# Tuning a minibinder against a DUF5615 protein

The starting design was a 63-residue minibinder, modelled with a helix and a strand lying against a DUF5615 domain-containing protein from Cytophagales. All structures and effects described here came from computation, and none was measured in an experiment.

Target sequence: MSALHFIVDTQLPPVLATYLRRKGFNATHTINYPSAQFLSDPEIRSIAIEENRIIITKDEDFSDYYWVKGTPPRVLQLTLGNIRNNDLVDLIESNLPQIVTLFEQGAGFVIFGRTELIAY

Starting binder sequence: RILPPRADRRLARRKVLAFARKHGPSSRGLRMIDAWVDDYGARVAVFQLRTGRTVTAVLLPPQ

This is the structural model for those sequences.
């Protein structure tokens, strides 16, 4: 039973949220909200808190907030560099079980790099 | 469970320390408390900070 919900940050492609929904997760992208790409970081954090969503981002600002204030919200930070949308989805697919397990075991912050996951 | 090779356990520690230096909490007193190779071939190591909090490193298998 996975109760993990996600919100995908503006800088990442909406297809990532579509993929997660196809895998059975409750996932949104900022484009799914009234202000869409104009949502500010505090607004995205508010949505994540209200809807109990893990923020998926490549932006260090959400991760910096985590280090100062903790959870909520929880954060999945991607440190993958430049990556094509199809390659991003493939990489998430290959590692999704491990990512899900880390959050289900209590992680508040997971860094997803090309060779490692680090969970706090 | 299978213990990861010593070189991988050292690499996992190095990855945790490198991140902690840049963005994370203090790594003073970092101690490895568990390690195994998971069902996907990833080498997992769990470390404990002096505060009692844990950090998990997962070294992904080569692509």
């Amino acid at each position: 039973m996975s109760a993990l919900h996600f919100i995908v940050d503006t800088q990442l492609p909406p297809v990532l949220a579509t993929y997660l929904r196809r895998k059975g997760f409750n996932a949104t992208h900022t484009i799914n909200y009234p202000s869409a790409q104009f949502l500010s970081d505090p607004e995205i954090r508010s949505i994540a808190i209200e809807e109990n969503r893990i923020i998926i981002t490549k932006d260090e600002d959400f991760s910096d907030y985590y280090w100062v204030k903790g959870t909520p919200p929880r954060v999945l930070q991607l440190t993958l560099g430049n990556i094509r949308n199809n390659d991003l989805v493939d990489l998430i697919e290959s590692n999704l079980p491990q990512i899900v397990t880390l959050f289900e075991q209590g992680a508040g912050f997971v860094i997803f790099g090309r060779t490692e996951l680090i969970a706090y | 469970r299978i213990l990861p090779p010593r070189a991988d356990r050292r690499l996992a520690r190095r990855k945790v320390l490198a991140f902690a230096r840049k963005h994370g909490p203090s790594s003073r007193g970092l101690r490895m408390i568990d390690a195994w190779v998971d069902d996907y071939g990833a080498r997992v190591a769990v470390f404990q900070l002096r505060t009692g909090r844990t950090v998990t490193a997962v070294l992904l298998p080569p692509q």

The binder's third strand ran alongside the end of the target chain, with Thr56, Val58 and the loop residue Leu60 forming backbone hydrogen bonds to target Ala119, Leu117 and Thr115, respectively. From the binder's first helix, Phe19 reached a hydrophobic patch made of target Trp67, Phe109, Ile111 and Tyr120. On the same helix, Lys15 and Lys22 formed salt bridges with target Glu116 and Glu60.

Each round made one change to the best design so far, called the reference, and was compared with it.

## Round 1: Phenylalanine 19 to methionine

Changing phenylalanine 19 to methionine in the binder's first helix left predicted affinity about the same. The aromatic ring had rested against target Trp67, Phe109, Ile111 and Tyr120. Methionine kept only Ile111 from that group but picked up Ile118. A flexible, greasy side chain could apparently settle into this patch in a different way and do comparably well. With no gain, the reference kept phenylalanine.

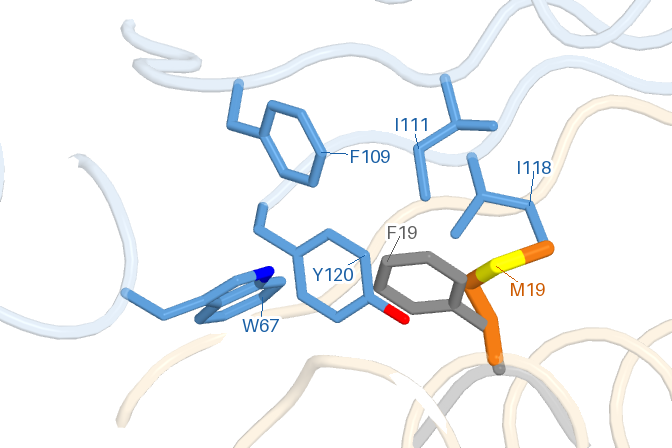
Phenylalanine 19 to methionine, with the old side chain in gray, the new one in orange, and target Trp67, Phe109, Ile111, Ile118 and Tyr120 in blue. These views use one predicted model apiece and draw its polar contacts as dashes; the text goes by what most predictions agree on, which may be fewer bonds.

## Round 2: Valine 16 to leucine

With valine 16 changed to leucine, also in the first helix, the design ranked far lower. Valine had only grazed target Ile118 and Tyr120, and leucine grazed Ile118 alone. So small a difference in contacts hardly explains the result. One possibility is that the longer side chain did not fit the available space and disturbed how the helix sat.

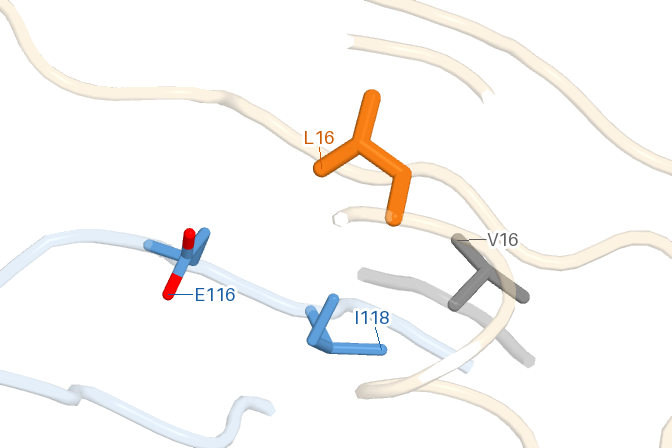
Valine 16 to leucine near target Glu116 and Ile118, with the old binder laid onto the new pose.

## Round 3: Leucine 60 to alanine

Predicted affinity decreased sharply when leucine 60, in the loop after the binder's third strand, became alanine. Leucine had nestled against target Asn95, Thr115, Glu116 and Leu117. Alanine preserved the backbone hydrogen bond to Thr115 and still touched that residue, but could not reach the others. The backbone bond was evidently not enough, suggesting that the surface covered by the leucine side chain mattered.

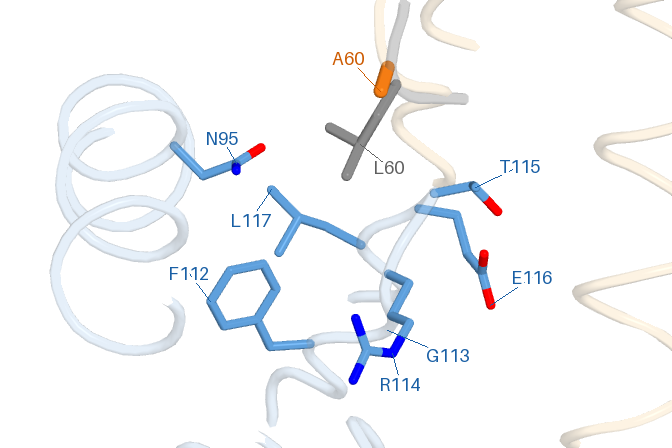
Leucine 60 to alanine beside target Asn95 and the stretch from Phe112 to Leu117.

## Round 4: Valine 58 to isoleucine

Valine 58 to isoleucine, in the third strand, made no real difference to the ranking. Both residues lay against target Leu102 and Leu117 and made the same backbone hydrogen bond with Leu117. Elsewhere, binder His23 came into contact with target Glu60. Valine and isoleucine are both hydrophobic and branched close to the backbone, which suits a strand and may explain why they were interchangeable. Valine stayed.

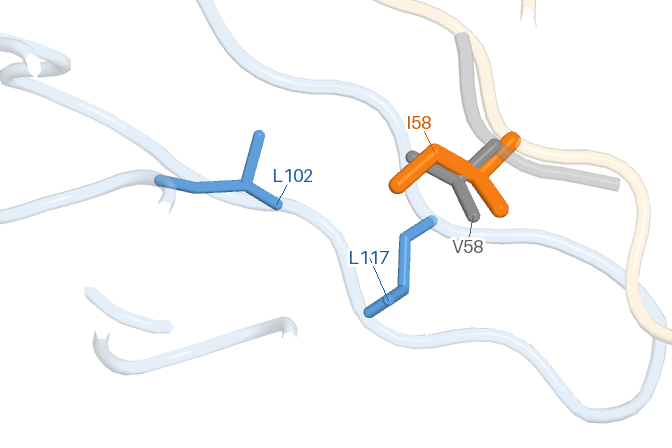
Valine 58 to isoleucine next to target Leu102 and Leu117.

## Round 5: Glutamine 63 to tyrosine

Replacing the binder's last residue, glutamine 63, with tyrosine was expected to reduce affinity. Glutamine had brushed target Leu91, whereas tyrosine found no lasting partner. The ring therefore added bulk to the tail without adding interface, although the loss of such a faint contact is a thin explanation for the decline.

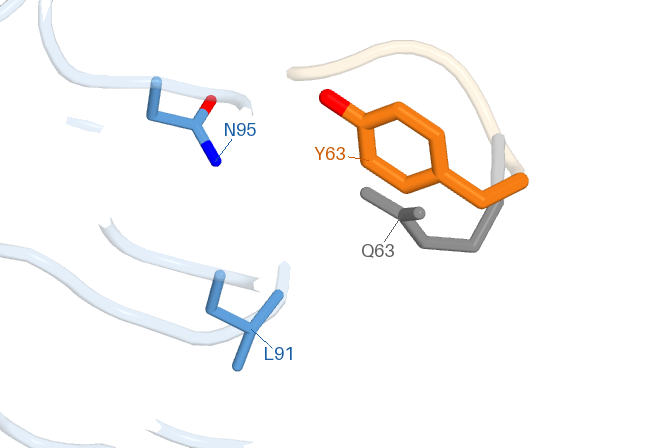
Glutamine 63 to tyrosine, shown with target Leu91 and Asn95.

## Round 6: Lysine 15 to glutamate

Lysine 15 to glutamate, in the first helix, brought a large decrease in predicted affinity. Lysine had lain along target Glu116 and formed a salt bridge with it. Glutamate made no stable contact with the target, and binder Phe19 also lost touch with target Tyr120. Reversing the charge probably turned an attraction into a repulsion, with effects reaching a turn further along the helix.

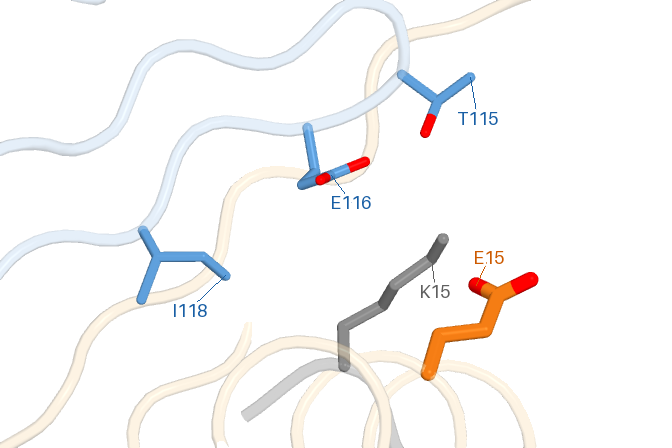
Lysine 15 to glutamate, shown with target Thr115, Glu116 and Ile118.

## Round 7: Valine 55 to glutamine

The design carrying valine 55 to glutamine ranked far below the reference. This third-strand position touched target Tyr120 both before and after, so no lost partner accounts for the drop. The nature of the contact may matter: valine offers a compact nonpolar surface to the aromatic ring and favors a strand, while glutamine is flexible and ends in a polar amide.

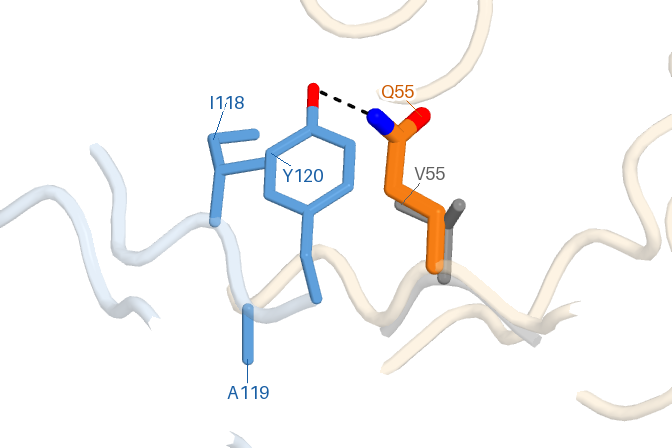
Valine 55 to glutamine alongside target Ile118, Ala119 and Tyr120.

## Round 8: Leucine 59 to alanine

Shortening leucine 59 to alanine, also in the third strand, was expected to reduce affinity substantially. Leucine had made only glancing contact with target Thr115 and Glu116, and alanine retained the one with Thr115. That difference seems too small to explain the outcome. Leucine may have supported the binder's own structure, holding this end of the strand in position.

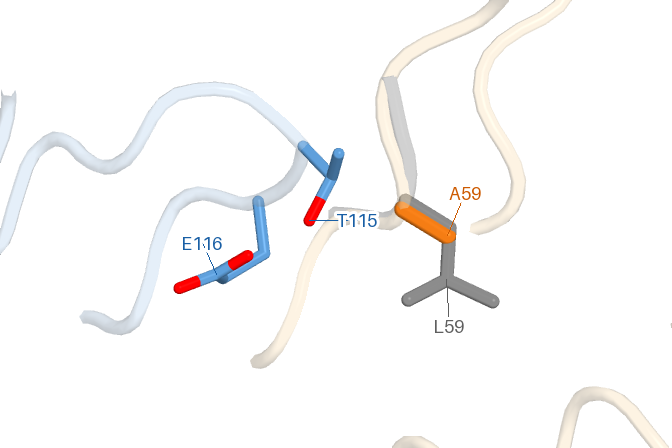
Leucine 59 to alanine near target Thr115 and Glu116.

## Round 9: Valine 16 to glutamine

When valine 16 became glutamine, predicted affinity decreased steeply. Valine's light contacts with target Ile118 and Tyr120 disappeared, and the helix rearranged its hold. Binder Lys15 lost its salt bridge and other contact with target Glu116, and Phe19 left target Ile111. Instead, binder His23 met Ile111, while the backbones of Ala20 and Gly24 formed hydrogen bonds to target Tyr120.

Those new interactions did not compensate. Since both nonpolar leucine and polar glutamine fared badly here, the likelier common problem was their greater length or different shape.

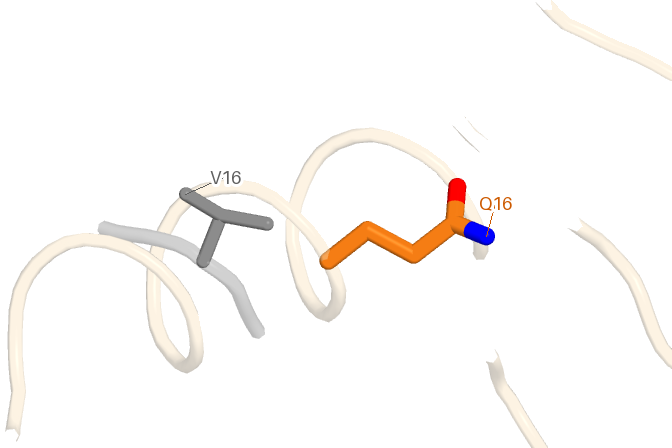
Valine 16 to glutamine, with the old binder laid onto the new pose and no target residue close enough to be drawn.

## Round 10: Alanine 20 to arginine

Alanine 20 to arginine, in the first helix, ranked about level with the reference. Alanine had just reached target Tyr120, and arginine made no persistent target contact. Nearby, binder His23 gained a hydrogen bond to target Trp67 while Pro25 lost contact with it. The long, charged side chain may simply have pointed into solvent, with the neighboring shifts cancelling out. The change was not kept.

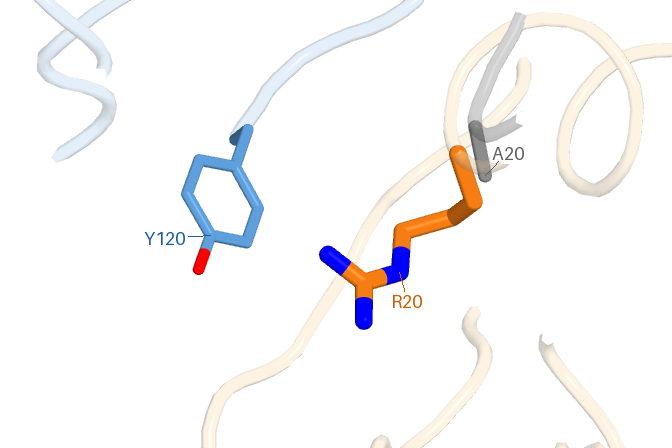
Alanine 20 to arginine, shown with target Tyr120.

## Round 11: Tyrosine 40 to asparagine

Predicted affinity increased when tyrosine 40, in a binder loop, was changed to asparagine. Tyrosine had leaned on target Gln98, while asparagine had no regular contact with the target, so no new interaction at this position explains the gain. Perhaps the large ring sat awkwardly against this polar spot, or asparagine better suited the loop's shape. This design became the reference, and Asn40 was carried forward.

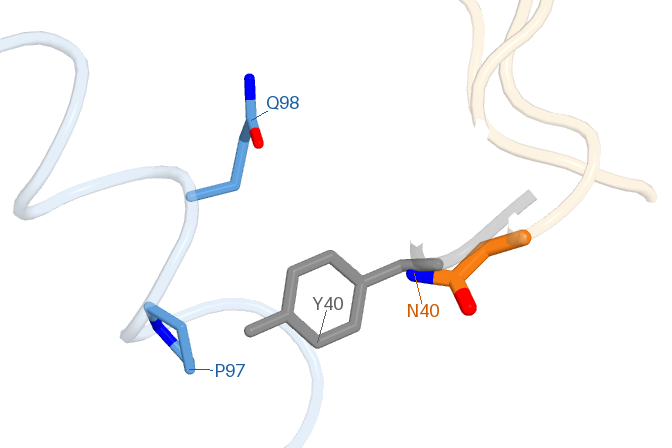
Tyrosine 40 to asparagine near target Pro97 and Gln98.

## Round 12: Leucine 60 to glutamate

Changing the binder's leucine 60 to glutamate put the design far lower in the ranking. In the current reference, leucine touched target Thr115, Glu116 and Leu117. Glutamate kept only Thr115, including the backbone hydrogen bond, and a new salt bridge between binder Lys22 and target Asp64 did not make up the difference.

Alanine had ended up with the same reduced contact at this position, so both results point to a need for hydrophobic bulk. A negative charge near target Glu116 may have been a further penalty.

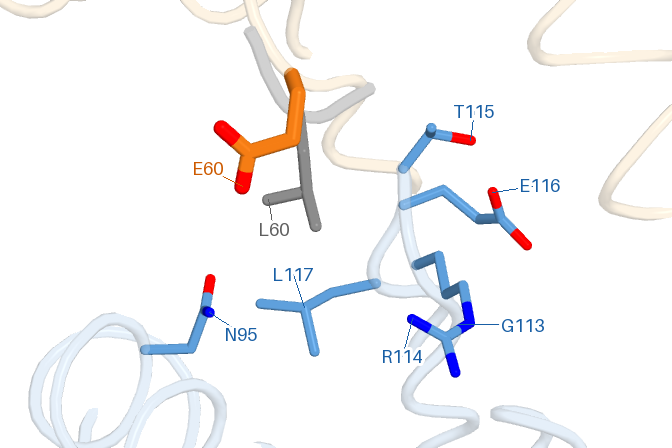
Leucine 60 to glutamate beside target Asn95 and the stretch from Gly113 to Leu117.

## Round 13: Proline 25 to leucine

Proline 25 to leucine, in the loop after the first helix, was expected to enhance affinity. Proline had touched target Trp67, and leucine kept that contact while also reaching Tyr120. Its longer nonpolar side chain plausibly covered more of the aromatic patch already engaged by binder Phe19, and removing proline may also have freed the loop to adjust. The design with Asn40 and Leu25 became the reference.

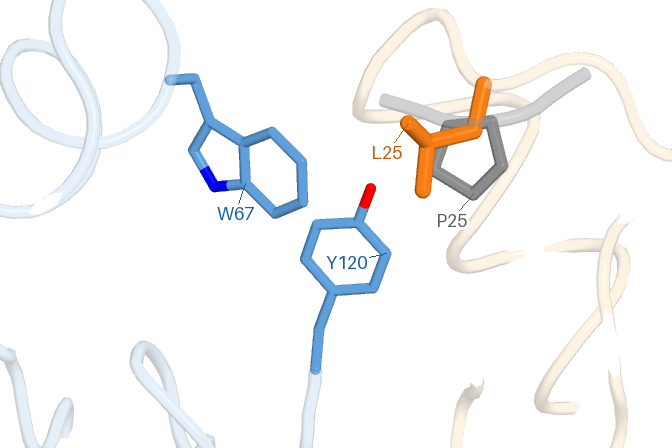
Proline 25 to leucine with target Trp67 and Tyr120.

## Round 14: Lysine 15 to glutamate

Lysine 15 to glutamate, now made in the reference containing Asn40 and Leu25, again caused predicted affinity to decrease greatly. The salt bridge and side-chain contact with target Glu116 vanished. This time, binder Phe19 also came away from target Trp67, Phe109 and Ile111. Seeing this in both backgrounds suggests that the charge at position 15 influenced how the helix sat on the hydrophobic patch.

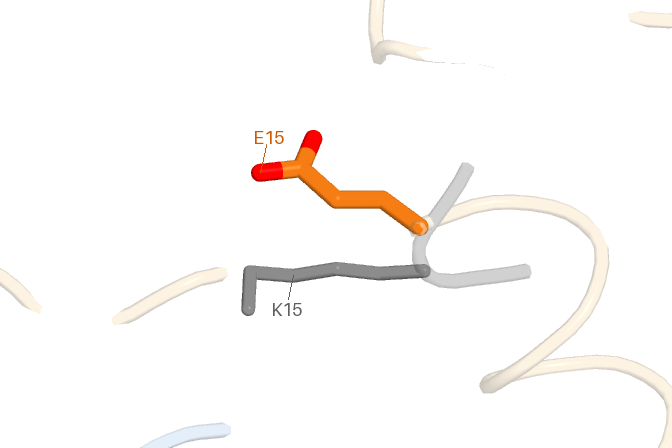
Lysine 15 to glutamate, with the old binder laid onto the new pose and no target residue near enough to be shown.

## Round 15: Alanine 57 to isoleucine

Predicted affinity was essentially unchanged by alanine 57 to isoleucine in the third strand. Alanine had skimmed target Leu117, whereas isoleucine pressed against Glu116 and Ile118, and binder Leu49 made firmer contact with target Tyr120. There seemed to be room for a larger side chain, but the contacts do not explain why filling it brought no benefit. The reference kept alanine.

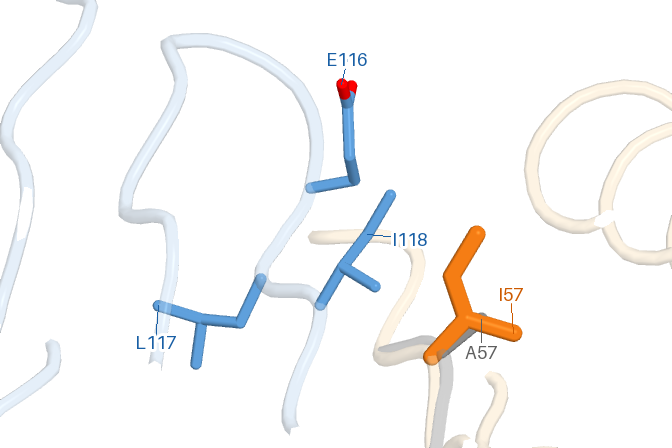
Alanine 57 to isoleucine alongside target Glu116, Leu117 and Ile118.

## Round 16: Leucine 49 to glutamine

The design with leucine 49 changed to glutamine, in the binder's second strand, ranked lower. Leucine had lightly touched target Tyr120, and glutamine held no target contact. Binder His23 also lost its hydrogen bond and other contact with target Trp67, both present in the reference. Leucine may have helped to organize the binder's surface facing these aromatic residues, a role less suited to a polar side chain.

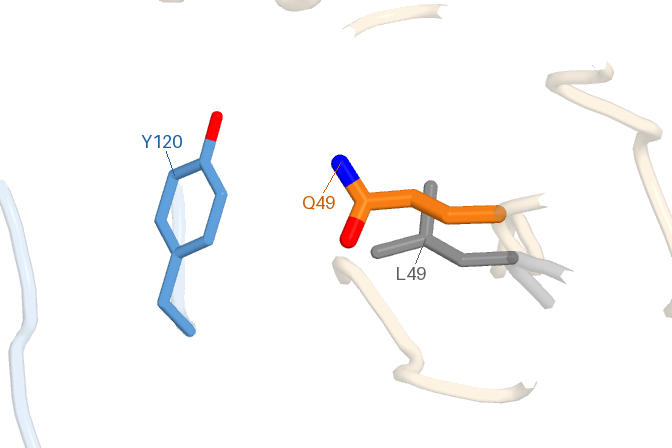
Leucine 49 to glutamine, shown with target Tyr120.

## What this target wants from a binder

The best design overall came from round 13 and carried two changes, tyrosine 40 to asparagine and proline 25 to leucine. It ranked far higher than the starting design, and its interface was predicted with confidence.

Final binder sequence: RILPPRADRRLARRKVLAFARKHGLSSRGLRMIDAWVDDNGARVAVFQLRTGRTVTAVLLPPQ

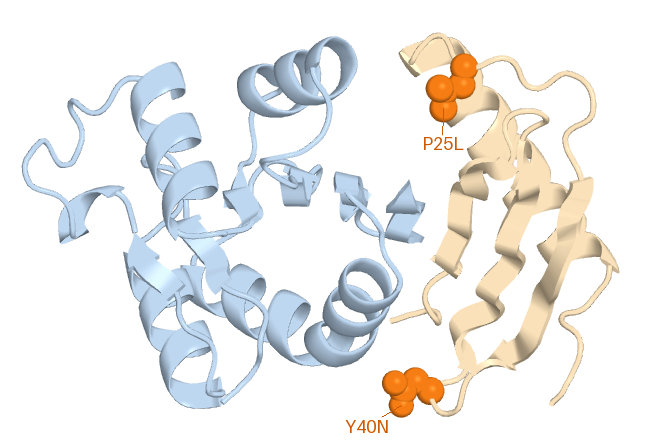
The final complex, with the target in pale blue, the binder in pale orange, and the side chains that differ from the start as orange spheres.

The predictions favor a binder whose backbone pairs with target Thr115, Leu117 and Ala119, supported by hydrophobic side chains. Binder position 60 did best with leucine against target Leu117 and its neighbors, position 58 accepted valine or isoleucine, and position 55 preferred valine to glutamine against target Tyr120.

They also favor nonpolar cover for the patch around target Trp67, Ile111 and Tyr120, with phenylalanine or methionine at binder position 19 and leucine at 25. Beside that patch, lysine at 15 complemented target Glu116. The final model also paired binder Lys22 with target Glu60 and His23 with Trp67, though neither binder residue was varied. At position 40, small, polar asparagine was preferred to tyrosine.

The models argue against a negative charge at binder position 15 or 60, shrinking Leu59 or Leu60, lengthening Val16, putting glutamine at 49 or 55, and ending the chain with tyrosine. Val16, Leu49 and Leu59 hardly touched the target, yet replacing any of them lowered predicted affinity, so residues just behind the interface deserve as much care as those within it.